Designing a nanobody against RsfS

The target is the ribosomal silencing factor RsfS from Deferribacterales.

Target sequence: MAEDTLLKDIVQFLDDKKAEHIEIYKIAEKSSLADYLVIATANSNTHANSLADFILHELKGKKIEPQGLDGYRVSKWICIDFGYILLNIMCEDERNYYNLESIWGGCTKIDASQFIEAPQKQN

Starting nanobody sequence: QVQLVESGGGSAQPGGSLRLSCAVSGSKFFLISMGWFRQAPGKQRELVARIENSDDSTNYADSVKGRFTISRDNGWNTVYLQSNSLKPEDSAVYYCNVRALVISEREYYDYWGQGTQVTVSS

Predicted structure:
Amino acid sequence: MAEDTLLKDIVQFLDDKKAEHIEIYKIAEKSSLADYLVIATANSNTHANSLADFILHELKGKKIEPQGLDGYRVSKWICIDFGYILLNIMCEDERNYYNLESIWGGCTKIDASQFIEAPQKQN
Amino acid sequence: QVQLVESGGGSAQPGGSLRLSCAVSGSKFFLISMGWFRQAPGKQRELVARIENSDDSTNYADSVKGRFTISRDNGWNTVYLQSNSLKPEDSAVYYCNVRALVISEREYYDYWGQGTQVTVSS
């Protein structure tokens, strides 16, 4: 089976829309929040909201709805709860301030590039 | 909100053991650390043991080193304090503490349990 189709979709959507520094942590051992934590950098509030909009719209088409959504249109840190995946879209200043990577640095990090298909086969 | 429920307190003989548990529940948060504090009548609350989420490093009060062990379950739902070789001086109300980054508030908070009594008879 495609082991983490949702994870692949989220990472691909982030990359398609030019999110930077996409990192994935397997956090299940250290937290009951999710199995995976995804962190990506947006270059502005507008970009962060646009990333969230795109991901939510595409996943709704696949009948996947978030269980929670925090910070949308009101924060430079948007957190979207997809159950076993917790997605964090952060402007650079917020990402540096909260330094979520240091909280989860003891967890296994997954190389995001393995989920990203080369962009060009079409259009 | 984050909620903490301690259990496992009670009475013990000198040299005995108790295992304290603290169950963590509530809103979405990123765990920073968990620990145990204690307070005897007429004294200030003091750190007993703490474990950090980032690297599982532990810190113990000198008075309990070698006798008490802090640990956690997978997923950080529960922290434990294994209290061995108990002394009358260990008698106190024991409080669980959790430091967390609460996602919805974008703020760091310390949360405290209601306390559980440990009594070591002489």

Every structure and binding outcome here comes from computation, not from measurement.

1. The binder's F30, in CDR1, nestles among target residues L33, L37, W77, L86, L100 and W104. Does F30A help or hurt? Prediction: It hurts, so the starting design remains the incumbent, the best so far. Alanine reaches only target W104, probably leaving this hydrophobic pocket underfilled.

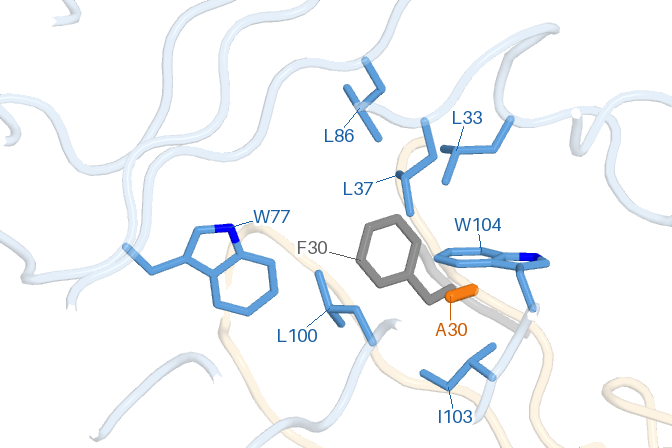
F30A, with the old side chain gray, the new one orange, and target residues including L33, L100 and W104 blue. Only one of the repeated predictions is pictured each time, with dashes for its possible hydrogen bonds; the text counts only contacts that most of the models share.

2. The binder's Y108, in CDR3, grazes target Y98. True or false: the Y108R mutant binds less tightly than the incumbent? Prediction: False; binding is roughly equal, and the mutation is not kept. Arginine donates a hydrogen bond to the backbone of target Y98, which may only offset the cost of restraining a flexible side chain.

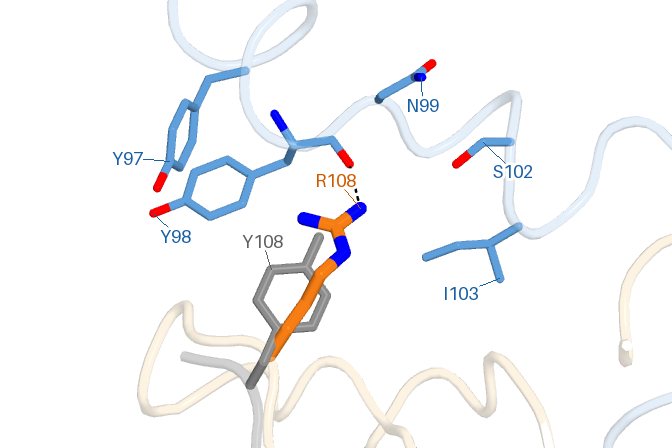
Y108R beside target Y97, Y98 and N99.

3. The backbone of binder N53, in CDR2, hydrogen-bonds to target K30. Binder R106, in CDR3, hydrogen-bonds with target S75, W77 and Y98 and lies against both aromatics. Do N53I and R106G leave the target bound more firmly? Prediction: No, far less firmly, and the incumbent stays. No reliable bound structure emerges. Removing arginine's side chain is a plausible cause, but the mutations' effects cannot be separated.

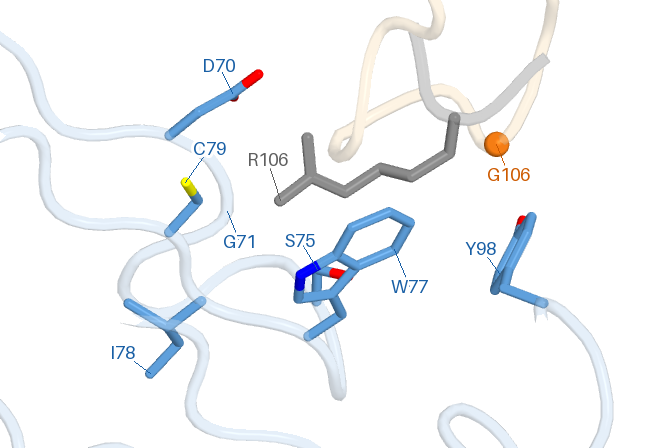
R106G with target S75, W77 and Y98.

4. The binder's L101, in CDR3, rests against target W77 and Y98. Does L101F favor or disfavor binding? Prediction: It disfavors binding, so leucine stays. Phenylalanine meets the same partners, but the backbone of binder R106 loses its hydrogen bond to target Y98. The larger ring may nudge the loop out of place.

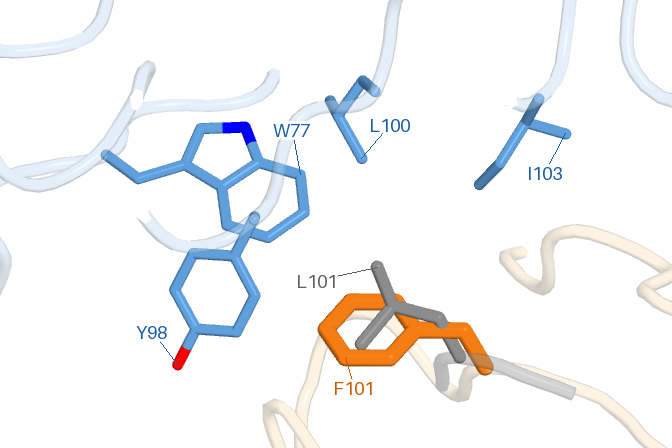
L101F next to target W77 and Y98.

5. The binder's S104, in CDR3, has only glancing contact with target D70. Does S104A help or hurt? Prediction: Neither, and serine is retained. Alanine brushes the same residue, suggesting that the hydroxyl contributes little.

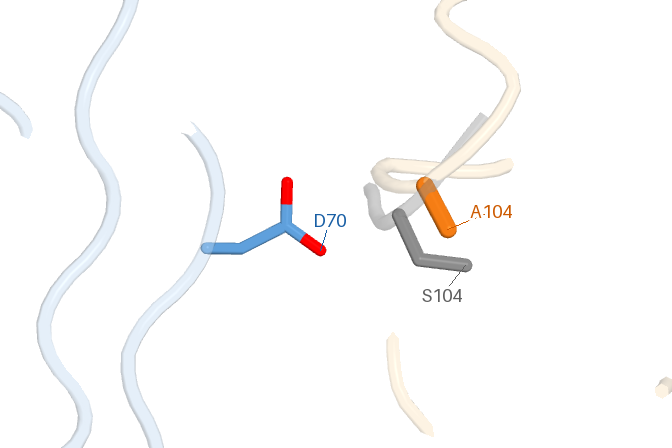
S104A near target D70.

6. The binder's K28, in CDR1, forms a salt bridge with target D81, while the backbone of its N53 bonds to target K30. True or false: K28I with N53T weakens binding? Prediction: True, by a large margin, so both are dropped. The mutant cannot be placed on the target with confidence. Isoleucine cannot make a salt bridge, though threonine might also disturb CDR2.

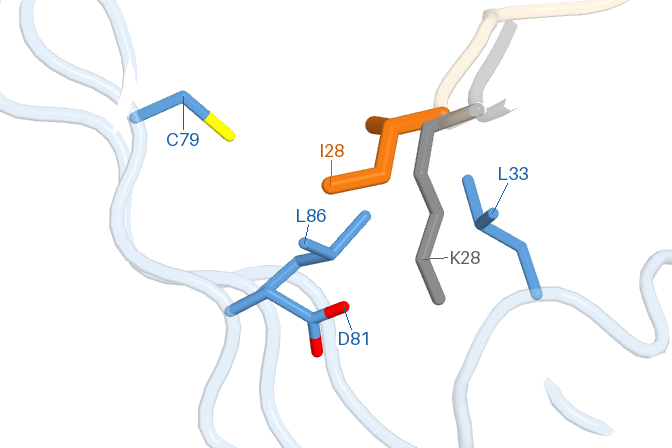
K28I among target L33, C79, D81 and L86.

7. Binder N53 bonds to target K30, and binder L101 sits against target W77 and Y98. Would N53S with L101Y hold the target more firmly than the incumbent does? Prediction: No, much less firmly, and neither is kept. There is no dependable structure to explain the loss. Tyrosine may crowd CDR3, as phenylalanine seems to, but serine could also be responsible.

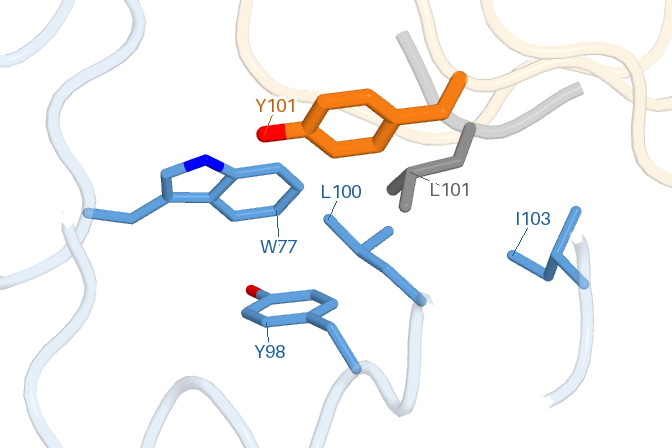
L101Y with target W77, Y98 and L100.

8. The binder's D56, in CDR2, makes a salt bridge with target K30, and its Y108 skims target Y98. Do D56E and Y108W together favor or disfavor binding? Prediction: They favor it, and this mutant becomes the incumbent. Tryptophan lies against target Y97 and Y98, while glutamate hardly reaches target K30. That lysine gains a hydrogen bond to the backbone of binder S54 and is no longer near the like charge of binder R72. Broader aromatic contact may explain the gain, though neither mutation is tested alone.

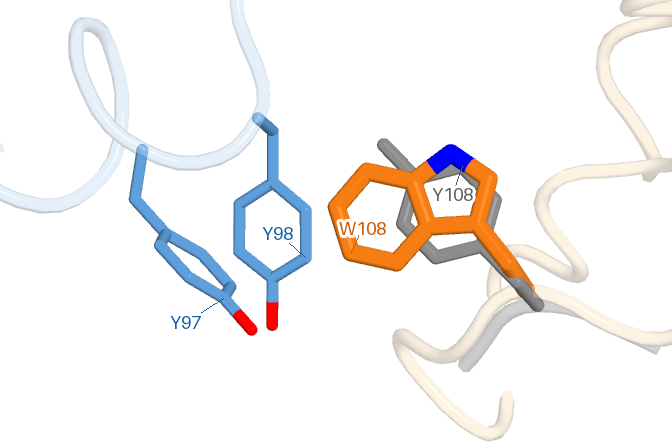
Y108W beside target Y97 and Y98.

9. The binder's S33, in CDR1, has no consistent partner, and its E56 just brushes target K30. Does S33A with E56D help or hurt? Prediction: Neither, so S33 and E56 stay. Alanine finds no steady partner either. Aspartate restores the salt bridge to target K30, but binder R72 again lies near that lysine, so attraction and repulsion may cancel. This hints that binder W108 matters more than E56.

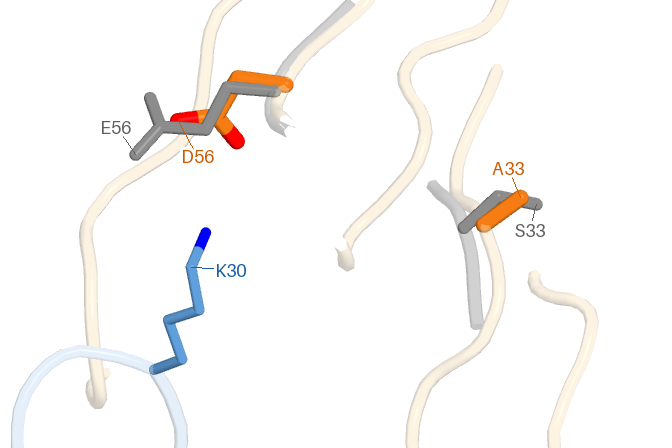
E56D and S33A, shown with target K30.

10. The binder's S54, in CDR2, touches target I103 and uses its backbone to hydrogen-bond with target K30 and G106. Binder L101 meets target W77 and Y98. Do S54N and L101V leave the target bound more firmly? Prediction: No, far less firmly, and the incumbent stands. The modelled complex is too uncertain to interpret. Asparagine might crowd a close backbone approach, or valine might fall short of the aromatic rings.

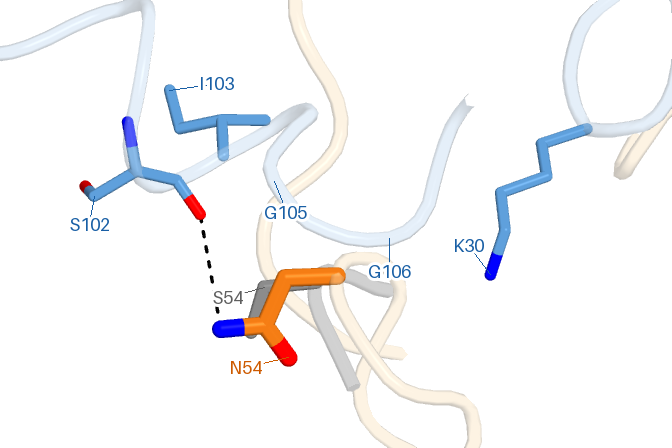
S54N near target K30, I103 and G106.

11. The binder's D55, in CDR2, makes only faint contact with target K30. True or false: the D55W mutant binds less tightly than the incumbent? Prediction: False; it binds more tightly and is carried forward. Tryptophan covers target G105 and G106, with a backbone-to-backbone hydrogen bond to G105. Binder N53 also gains contact with target I103, and binder S54 trades its bond to target K30 for one to the backbone of target S102. Glycines leave the main chain exposed, which probably suits a broad, flat ring.

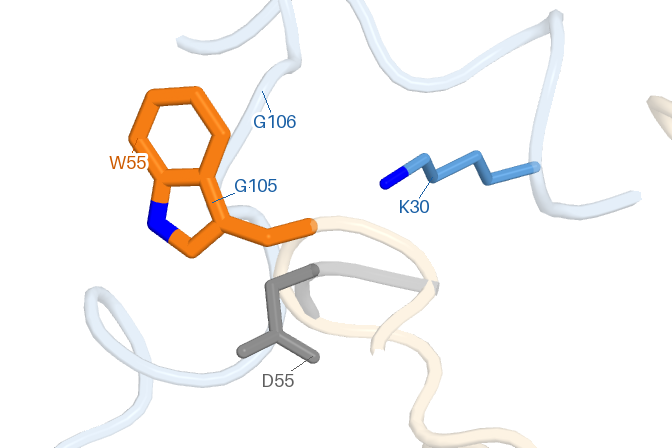
D55W with target K30, G105 and G106.

12. Binder R106 now forms a salt bridge with target D70, besides engaging target S75, W77 and Y98. Does R106Y favor or disfavor binding? Prediction: It strongly disfavors binding, so arginine stays. Tyrosine merely skims target D70 and G71, and the hydrogen bonds at this position vanish. A rigid, neutral ring apparently cannot replace a long, charged donor.

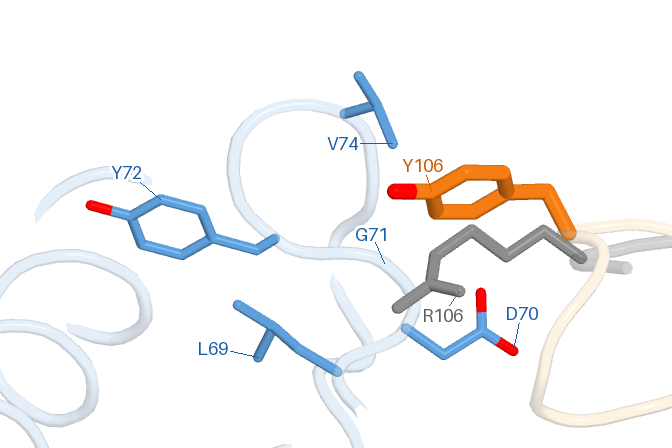
R106Y near target D70, G71 and Y72, with the old binder overlaid on the new pose.

13. Binder R106 still engages target D70, S75, W77 and Y98. Does R106Q help or hurt? Prediction: It hurts badly and is discarded. Glutamine keeps the hydrogen bonds with target S75, W77 and Y98, but loses the salt bridge and the packing against Y98. Binder N53, S54 and W55 also lose backbone hydrogen bonds. Arginine's charge and reach therefore seem important, although the CDR2 changes may add to the loss.

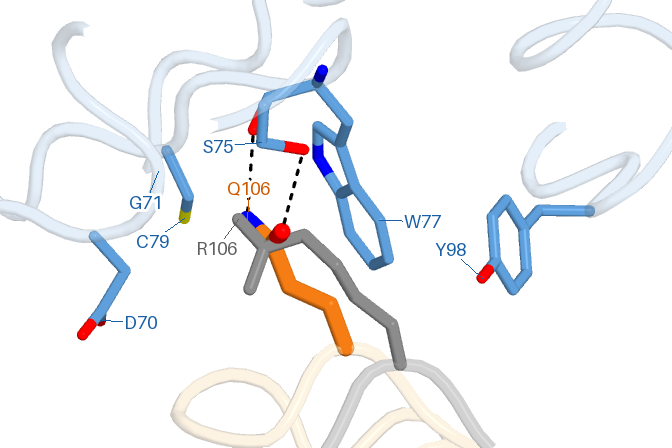
R106Q among target D70, S75, W77 and Y98.

14. In the incumbent, F30 contacts target L33, L37, W77, L86, L100, I103 and W104. True or false: F30M loosens binding? Prediction: False; it binds more tightly and becomes the incumbent. Methionine retains only target L33, L100, I103 and W104. Elsewhere, binder N53 gains a hydrogen bond to the backbone of target I103, and the binder's own I103 reaches target L33. The pocket contacts alone do not explain the gain. Perhaps methionine supplies the bulk alanine lacks, while its flexibility lets neighboring loops settle.

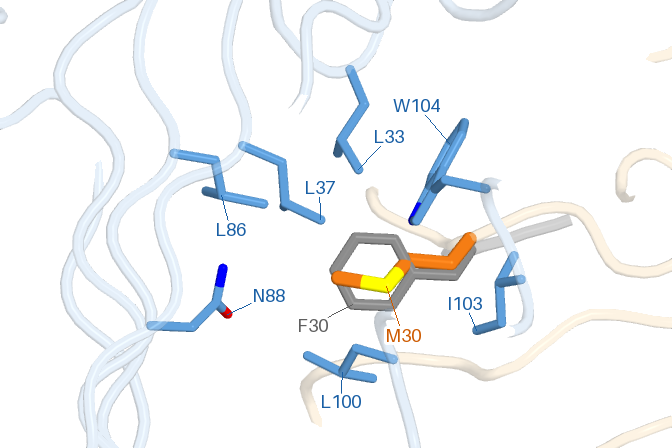
F30M among target L33, L100, I103 and W104.

15. The binder's F29, in CDR1, grazes target L33, while its I103, in CDR3, presses against target L33, W77 and C79. Would F29L with I103F give a firmer hold? Prediction: No, a far weaker one, and the incumbent stays. Leucine lightly touches target S31 and L33, and the new phenylalanine keeps target W77 and C79 but loses L33. Binder N53 and R106 lose hydrogen bonds to the target's backbone. The ring may be too bulky, but F29L could instead unsettle CDR1.

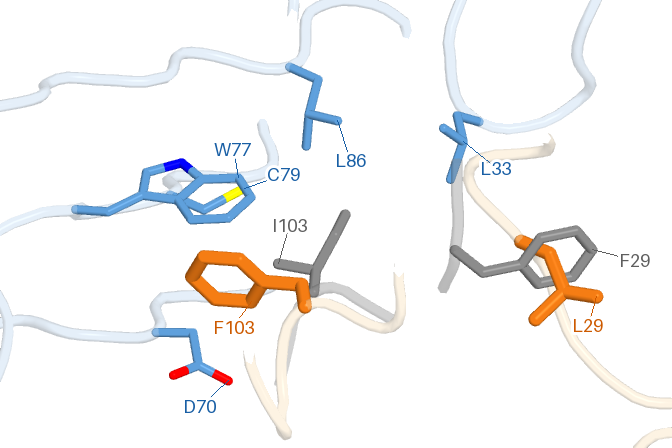
I103F and F29L with target L33, W77 and C79.

16. Binder R106 pairs with the charge of target D70, bonds to that residue's backbone, and retains target S75, W77 and Y98. Does R106W favor or disfavor binding? Prediction: It greatly disfavors binding and is not adopted. No trustworthy bound arrangement is found. As with tyrosine, aromatic bulk probably cannot stand in for arginine's charge and hydrogen bonds.

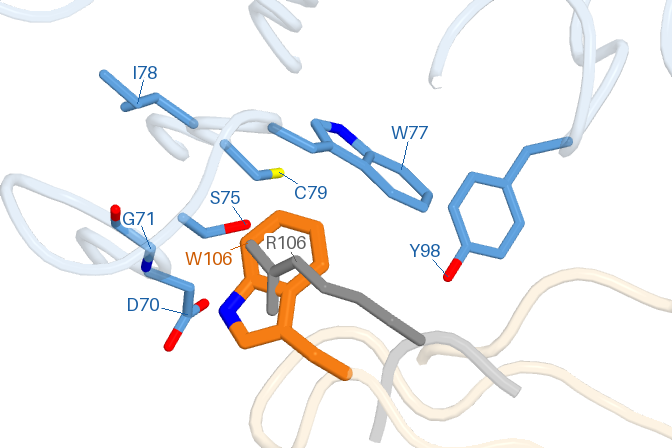
R106W beside target D70, S75, W77 and Y98.

The best design overall is mutant 14, which carries F30M, D55W, D56E and Y108W. It is predicted to bind far better than the starting nanobody, and its interface is modelled with confidence.

Final sequence: QVQLVESGGGSAQPGGSLRLSCAVSGSKFMLISMGWFRQAPGKQRELVARIENSWESTNYADSVKGRFTISRDNGWNTVYLQSNSLKPEDSAVYYCNVRALVISEREWYDYWGQGTQVTVSS

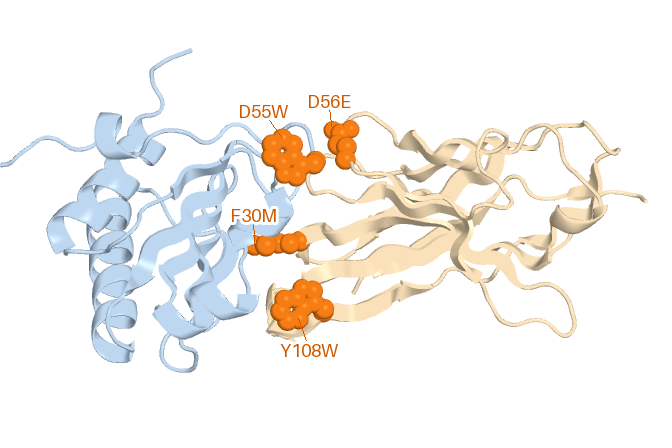
The final complex, with the target pale blue, the binder pale orange, and side chains that differ from the start as orange spheres.

What does this target want from a binder? The predictions most clearly favor arginine at binder position 106, joining a salt bridge to target D70 with hydrogen bonds and packing around target S75, W77 and Y98. Binder position 30 calls for a substantial hydrophobic side chain in the pocket lined by target L33, L100 and W104, with methionine ahead of phenylalanine and alanine behind both. Tryptophan is favored at binder position 55, over target G105 and G106, and probably at 108, against target Y97 and Y98.

The predictions also support keeping the binder's aliphatic L101 and I103 against target W77, its K28 opposite target D81, and its small, polar N53 and S54 along the target's backbone. Of these, only L101 is tested alone. Binder position 104 tolerates alanine, and 56 appears to accept either acidic residue. The changes to avoid, as computed, are emptying the pocket at binder position 30, putting an aromatic ring at 101, and replacing R106 with a neutral residue, even one that keeps much of its hydrogen bonding.